# Nanobody substitutions against a Pseudomonas DUF6957 family protein

The target was a DUF6957 family protein from Pseudomonas.

Target sequence: MSQRFPQKPYCLIRDWTIFHIEVTADELSKVHATGQLPMVVFAHSVAEDSQGRFERGDWVRSTMCTSFNEGVLFETRNTVYALIGPGHEQPATLKEVFSFC

Starting nanobody, numbered sequentially along the chain: QLQLVETGGGLVKPGGSLRLSCVVSGFNMRDYFLAWVRQAPGKELEWVSTIDPEYGFAYYEDSVRGRFTISTDNAKNTLYLQMSSLKPEDTAVYYCARRRKELSRRRAPLDPWGQGTQVTVSS

The predicted pose of the binder on its target:
Amino acid sequence: MSQRFPQKPYCLIRDWTIFHIEVTADELSKVHATGQLPMVVFAHSVAEDSQGRFERGDWVRSTMCTSFNEGVLFETRNTVYALIGPGHEQPATLKEVFSFC
Amino acid sequence: QLQLVETGGGLVKPGGSLRLSCVVSGFNMRDYFLAWVRQAPGKELEWVSTIDPEYGFAYYEDSVRGRFTISTDNAKNTLYLQMSSLKPEDTAVYYCARRRKELSRRRAPLDPWGQGTQVTVSS
Repeated sequence: MSQRFPQKPYCLIRDWTIFHIEVTADELSKVHATGQLPMVVFAHSVAEDSQGRFERGDWVRSTMCTSFNEGVLFETRNTVYALIGPGHEQPATLKEVFSFC
Repeated sequence: QLQLVETGGGLVKPGGSLRLSCVVSGFNMRDYFLAWVRQAPGKELEWVSTIDPEYGFAYYEDSVRGRFTISTDNAKNTLYLQMSSLKPEDTAVYYCARRRKELSRRRAPLDPWGQGTQVTVSS
């Protein structure tokens, strides 16, 4: 039998917002080439993280989406985010989502 | 063994060019944002530029936009900063750093920094 790969960690999040990142055609092609969508999720409150990477009550911002099950699961390469309770969706620029300093 | 090692600094005249390199080890660059920051004598650290190595998306501080170009070579585990049209105010120690892409309160700071490389722009 083949060895099973470790299961992907999950993170239950509340007060979440999905940002649809405004990208050029070139940028979109780069994101799609990696099997991703130009979307990230931000949450004001982590309810639980399966591996303890994020403390309960802390905010979190994900990497780009690999799969989105509308209103239920927001999956990235490293994490399955379970969307708890109400949330929002809105556009954002790359700079707004990934601002530094 | 996490390491970021900057090289490529030196003395250059105004209007000149330099390319800085940051060789990384101990982590996969594609999993992090990579950044250049600088510190001029007697000044606080200043963010210069950030890149997402997975996509090549780059961001610049206003005073360097159009003059500096950040890039990566994933095969060589190297981050670059191509600097052109250098000015005396670009004189600083330049550091590379990384930031986690999945952020939270305790995972938001830039970490770790290299030892830095001196850039001096002077006649």

All structures and outcomes here were computed predictions, and none was tested by experiment.

## 1. Mutant T50L/Y59D/R107V

T50L/Y59D/R107V was predicted to leave binding about the same, so the starting design remained the incumbent. Binder L50 gained packing against target F98, S99 and F100, and binder D59 formed a salt bridge with target K95. However, V107 lost the arginine's contact with target F54, and binder E102 lost its bonds to target R53 and Y81. Gains and losses may have cancelled.

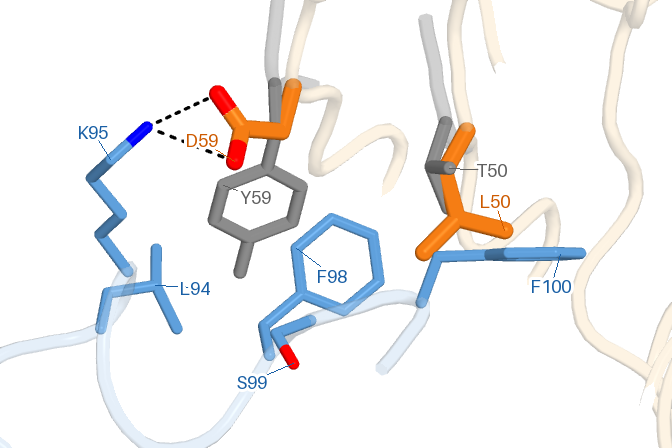
Y59D and T50L near target L94, K95, F98, S99 and F100, with old side chains gray, new ones orange and target residues blue. These views use one predicted model apiece and draw its polar contacts as dashes; the text follows the consensus of the predictions, so the two can differ.

## 2. Mutant T50R/S104E

Predicted binding weakened with T50R/S104E. Binder T50 had made no consistent contact, while S104 had rested against target F54. The mutant could not be placed reliably on the target, so neither new charge could be singled out as the cause.

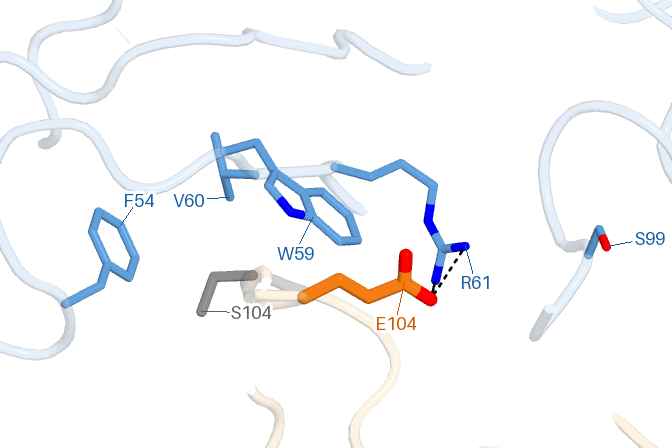
S104E with target F54, W59, V60, R61 and S99.

## 3. Mutant Y55D

Y55D was predicted to strengthen binding and became the incumbent. The tyrosine had lain against target V31, T34 and M64 and hydrogen-bonded to Q36. The smaller aspartate kept the T34 contact and formed a salt bridge with target R77, suggesting that a complementary charge suited this spot better than a ring. Farther away, binder A35 and V37 gained contacts with target F100 and C101, respectively.

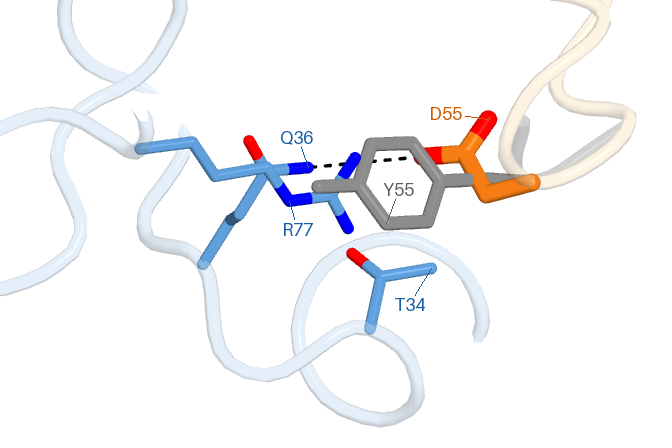
Y55D with target T34, Q36 and R77, the old binder laid onto the new pose.

## 4. Mutant F33W/R99K/R106K

F33W/R99K/R106K weakened modelled binding relative to the Y55D incumbent. Binder W33 kept target F98 and reached R61 and T63, but left F100. Binder R99 had hydrogen-bonded to the backbone of target S99 and F100, whereas K99 only rested against target C101. Binder K106 preserved the salt bridge to target E55, so the cost more likely lay in the other substitutions.

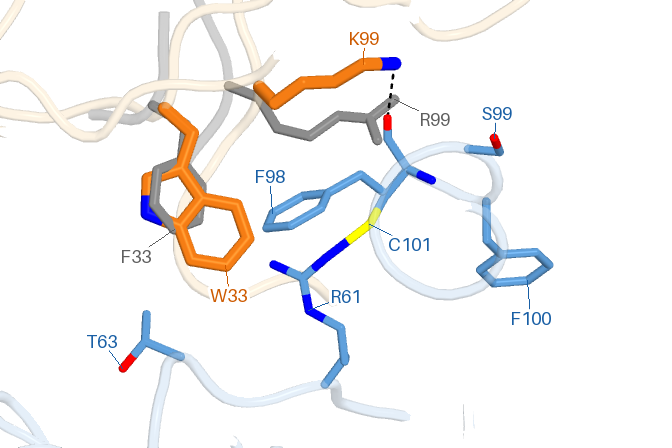
F33W and R99K with target R61, T63 and F98 through C101.

## 5. Mutant D55Y/S104L/R106K

D55Y/S104L/R106K was predicted to weaken binding greatly. The restored tyrosine recovered its earlier contacts but gave up the salt bridge to target R77, and the binder shifted, bringing its own R30 near that like charge. Binder L104 lost target F54 and only grazed R61, while binder K106 left target E55 for W59. Losing charge pairs on both loops plausibly contributed.

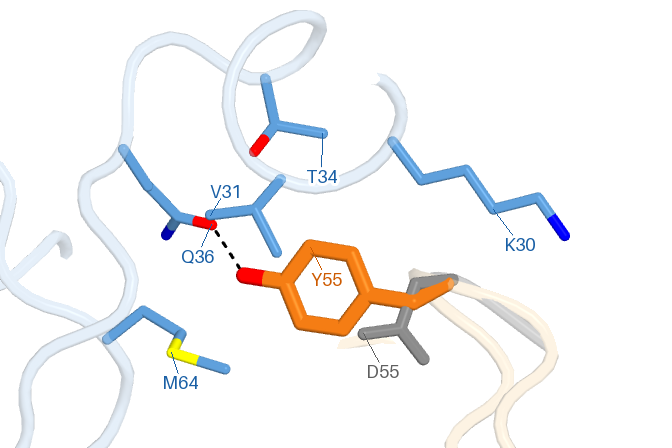
D55Y with target K30, V31, T34, Q36 and M64, the old binder superposed on the new pose.

## 6. Mutant R99K/L103D

With R99K/L103D, computed binding was weaker. Binder D103 retained the leucine's contact with target W59 and its backbone hydrogen bond to target R61, and added a salt bridge to that arginine. Binder K99 lost the hydrogen bonds to the target backbone and sat near the positive charge of target R61, which may have outweighed the new pairing.

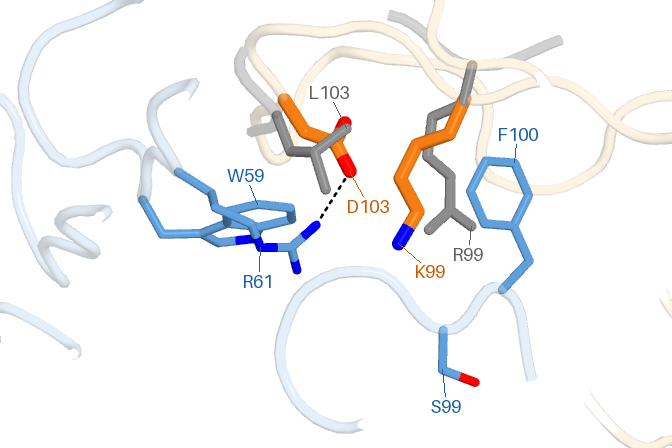
L103D and R99K beside target W59, R61, S99 and F100.

## 7. Mutant R99I/R105S

R99I/R105S was predicted to weaken binding. Binder I99 still touched target F100, but its hydrocarbon side chain could not replace the arginine's hydrogen bonds. Binder S105 exchanged a salt bridge with target D58 for a hydrogen bond and also bonded to the backbone of target W59. Removing either arginine could have been responsible.

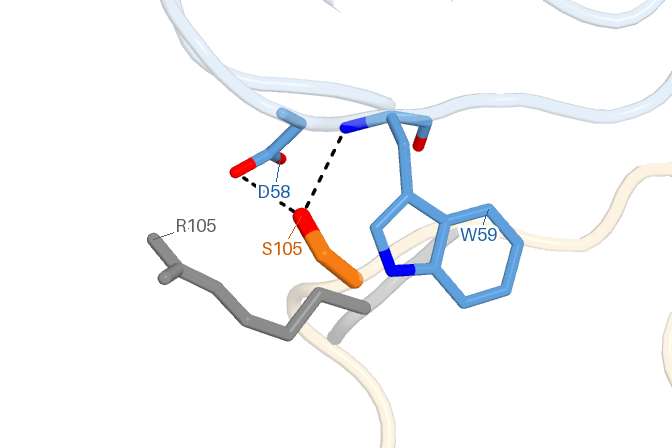
R105S beside target D58 and W59.

## 8. Mutant F33W/R99K

The pair F33W/R99K weakened predicted binding. Binder W33 again traded target F100 for R61 and T63, and binder K99 only brushed target C101. Binder A35 and V37 also lost their hold on the target's C-terminal end. Since binder R106 was intact here, the decline in mutant 4 evidently had not required R106K.

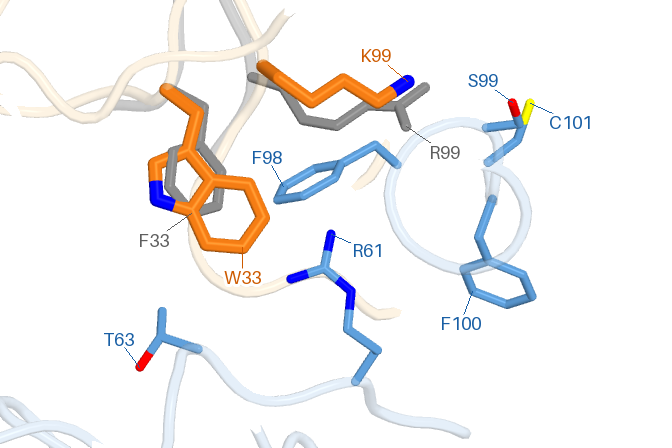
F33W and R99K among target R61, T63, F98, S99, F100 and C101.

## 9. Mutant Y59M/R105W

A large loss of binding was predicted for Y59M/R105W. In the incumbent, binder Y59 had covered target L94 and F98, and binder R105 had paired with target D58 while lying against W59. The mutant had no dependable pose, so a cost from removing the ring or the charge could only be inferred.

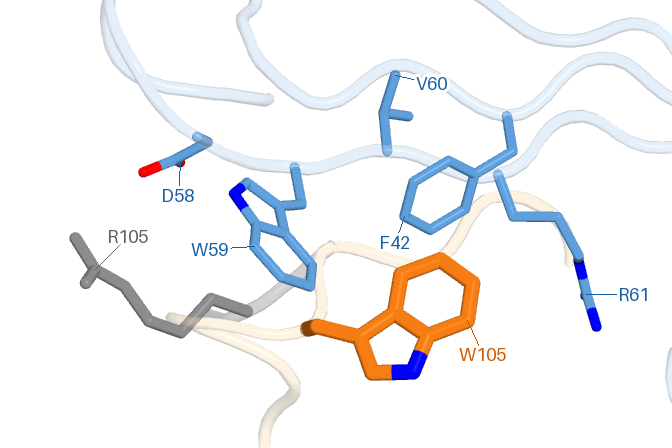
R105W with target F42 and D58 through R61.

## 10. Mutant R99K

R99K alone was predicted to weaken binding sharply. Lysine kept the packing on target F100 and the hydrogen bond to the backbone of S99, but not the one to the backbone of F100. Binder V37 and W47 also lost target C101. Positive charge was apparently insufficient: arginine's broad guanidinium group can donate hydrogen bonds to neighbouring carbonyls in a geometry that lysine's amine cannot readily match.

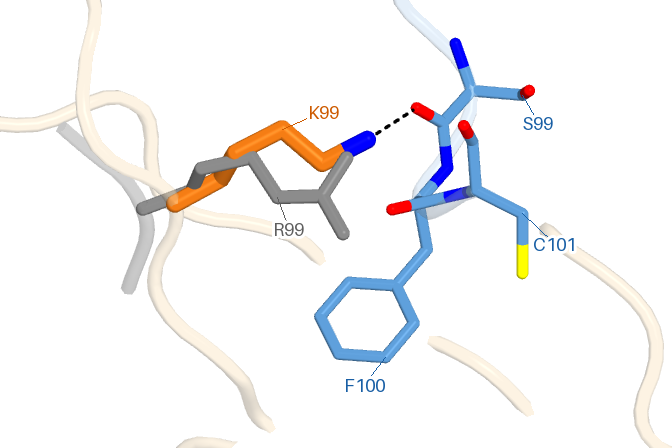
R99K beside target S99, F100 and C101.

## 11. Mutant D55Y/R107G

Modelled binding weakened under D55Y/R107G. As in mutant 5, tyrosine returned to target V31 and M64, its predecessor's salt bridge to target R77 disappeared, and a shifted pose put binder R30 near that arginine. Binder G107 also lost contact with target F54. The recurring pattern supported aspartate at binder position 55, although the glycine may have shared the blame.

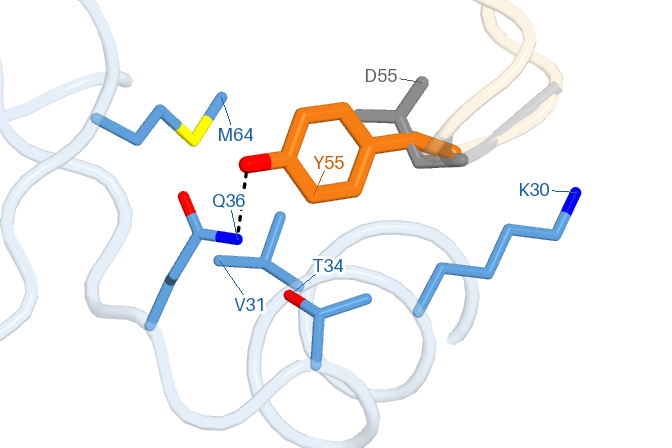
D55Y near target K30, V31, T34, Q36 and M64, with the old binder overlaid on the new pose.

## 12. Mutant E54Q/R99W/L103Y

E54Q/R99W/L103Y was expected to bind more weakly than the incumbent. Binder Q54, like the glutamate, hardly reached target R77. Binder Y103 kept the leucine's contacts and added a hydrogen bond to target R61. Binder W99 lay against target F100 without the arginine's bonds to the backbone, making it the likeliest liability, though it was not tested alone.

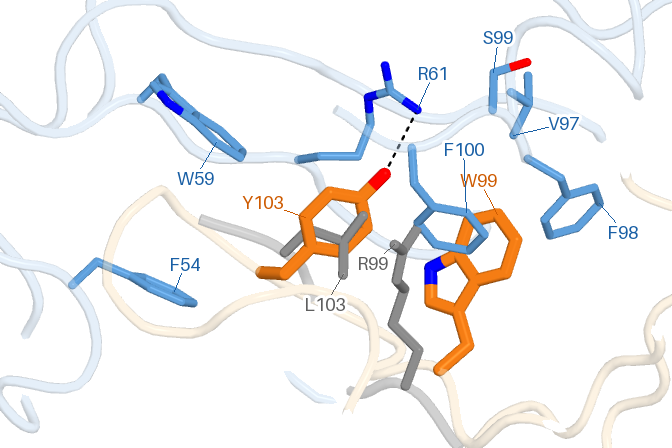
L103Y and R99W with target F54, W59, R61 and V97 through F100.

## 13. Mutant F33W/T50V

F33W/T50V was predicted to weaken binding. Binder T50 had hydrogen-bonded to the backbone of target F98 and touched F100; valine, lacking the hydroxyl, simply packed against target L94 and F98. Binder W33 gained target R61 but lost F100. With binder R99 unchanged, the missing hydroxyl or the reduced coverage of target F100 offered possible explanations.

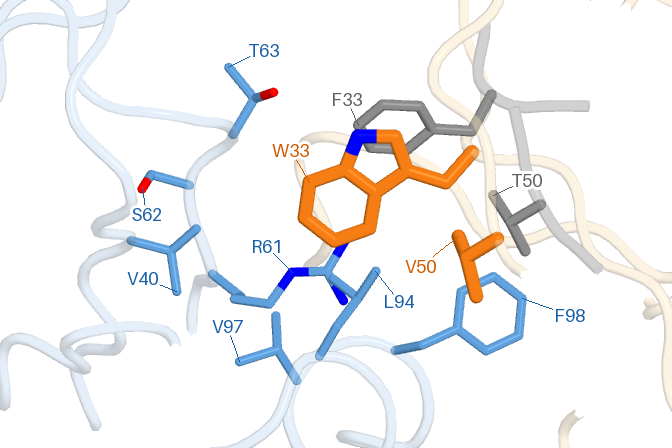
F33W and T50V near target R61, T63, L94, V97 and F98.

## 14. Mutant F33W/R99K/A108S

Predicted binding was far weaker for F33W/R99K/A108S. Binder W33 met target R61, T63 and F98, while binder K99 made only glancing contacts with the target's C-terminal end. Binder S108 lost the alanine's packing against target W59. The steeper decline than in mutant 8 suggested that this small nonpolar contact mattered, at least in this background.

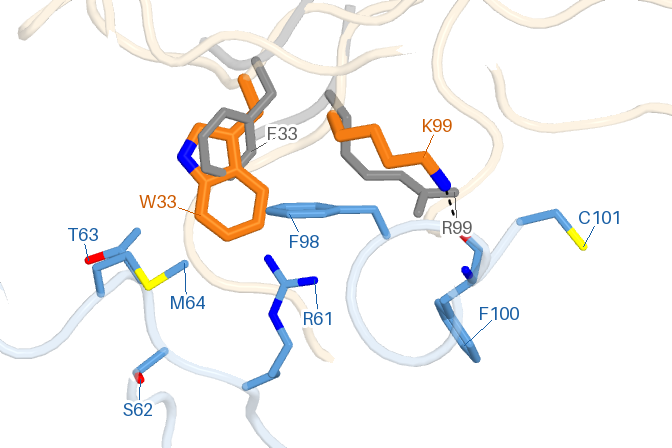
F33W and R99K with target R61 through M64, F98, F100 and C101.

## 15. Mutant L103W/S104Y

L103W/S104Y weakened computed binding. Binder W103 scarcely reached target W59 and R61 and lost the leucine's backbone hydrogen bond to R61. Binder Y104 left target F54 for V60 and the backbone of W59. The pose moved, and binder F33 and A35 lost target F100, suggesting that adjacent bulky rings fitted poorly in this stretch of CDR3.

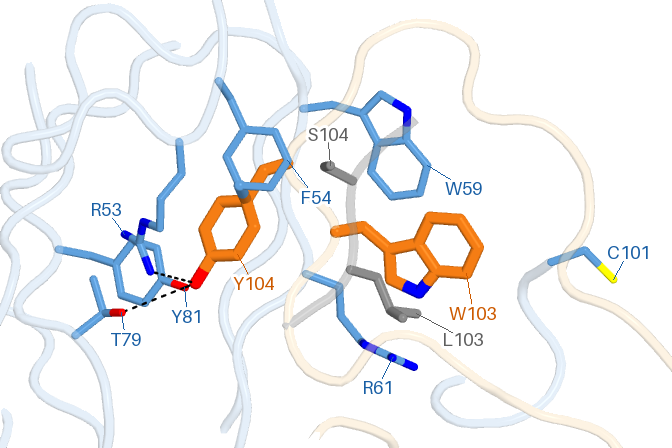
S104Y and L103W near target R53, F54, W59, R61, T79 and Y81.

## 16. Mutant Y59M/R99L/R105W

Y59M/R99L/R105W was predicted to weaken binding severely. It repeated the substitutions of mutant 9 and also removed the arginine that had bonded to the backbone of target S99 and F100. Again no trustworthy placement emerged, leaving no new contacts to explain the result.

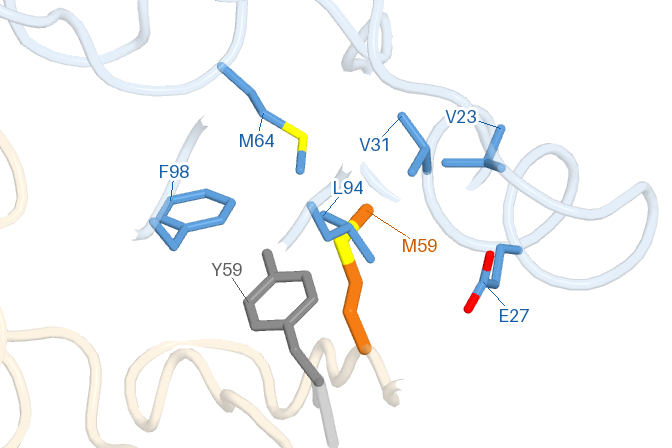
Y59M with target V23, E27, V31, M64, L94 and F98.

## 17. Mutant F33W/R100Y/L103D

F33W/R100Y/L103D was predicted to strengthen binding, and these substitutions joined Y55D in the incumbent. Binder W33 spanned target R61, T63 and F98. Binder R100 had lacked a stable contact, whereas Y100 hydrogen-bonded through its backbone to target R61. Binder D103 kept the contact with target W59 and the backbone pairing with R61.

A less positive CDR3 may have sat more comfortably beside target R61, but no substitution was isolated. F33W and L103D had previously appeared only alongside changes to binder R99 or T50, both retained here. Binder V37 and W47 again lost target C101, so that contact seemed dispensable.

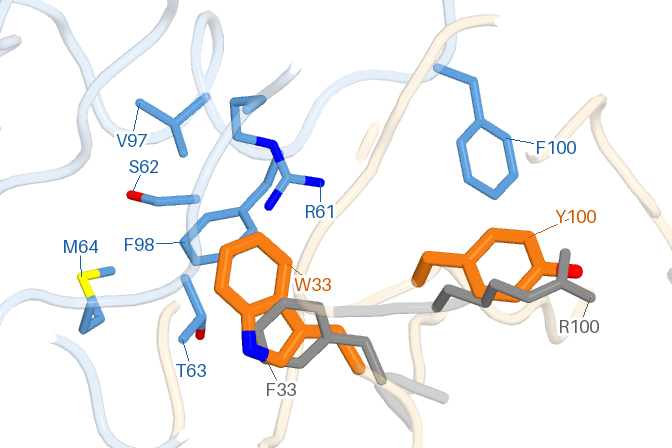
F33W and R100Y with target R61 through M64, V97, F98 and F100.

## 18. Mutant A35M/R106K

A35M/R106K strengthened predicted binding and was carried forward. Binder A35 had made no lasting contact in the incumbent, while the longer, flexible methionine reached the ring of target F98. Binder K106 formed a salt bridge with target E55, where the arginine had paired with D58. The added hydrophobic packing may have outweighed lost contacts with target S99 and F100, but the substitutions were not tested separately.

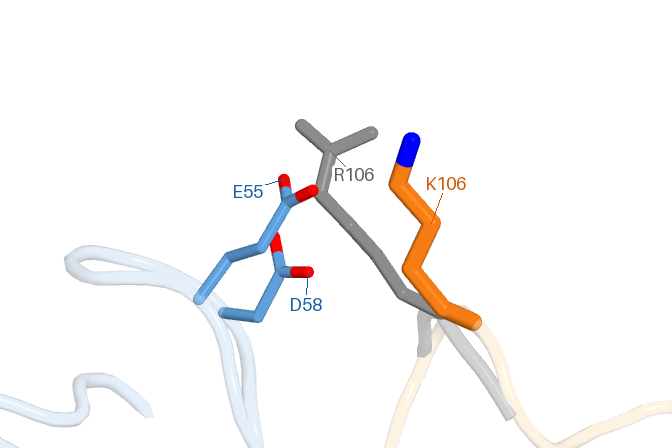
R106K beside target E55 and D58.

## The resulting design and what the target favors

The best design was mutant 18, carrying F33W/A35M/Y55D/R100Y/L103D/R106K. It was predicted to bind far more strongly than the start, with a confidently modelled interface.

Final sequence: QLQLVETGGGLVKPGGSLRLSCVVSGFNMRDYWLMWVRQAPGKELEWVSTIDPEDGFAYYEDSVRGRFTISTDNAKNTLYLQMSSLKPEDTAVYYCARRYKEDSRKRAPLDPWGQGTQVTVSS

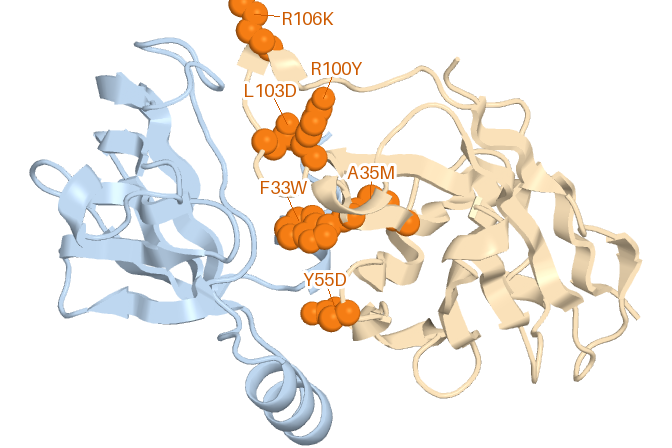
The whole final complex, with the target pale blue, the binder pale orange and side chains that differ from the start as orange spheres.

The predictions favored hydrophobic cover for target F98 and nearby L94, supplied by binder W33, M35, W47 and Y59, with T50 alongside. The clearest individual preferences were for aspartate at binder position 55, paired with target R77, and arginine at binder position 99, hydrogen-bonded to the target's C-terminal backbone.

In CDR3, they favored backbone hydrogen bonds along target W59, R61 and T63, supported by complementary charges: binder D103 with target R61, binder R105 with target D58, and binder K106 with target E55. The best design also had neutral tyrosine at position 100, used E102 to hydrogen-bond to target T76 and Y81, and kept small residues at 104 and 108 against target F54 and W59.

The predictions argued against replacing binder R99, even with lysine, or restoring tyrosine at 55. On evidence from combined substitutions only, they also disfavored bulky rings at both 103 and 104, serine at 108, and Y59M together with R105W.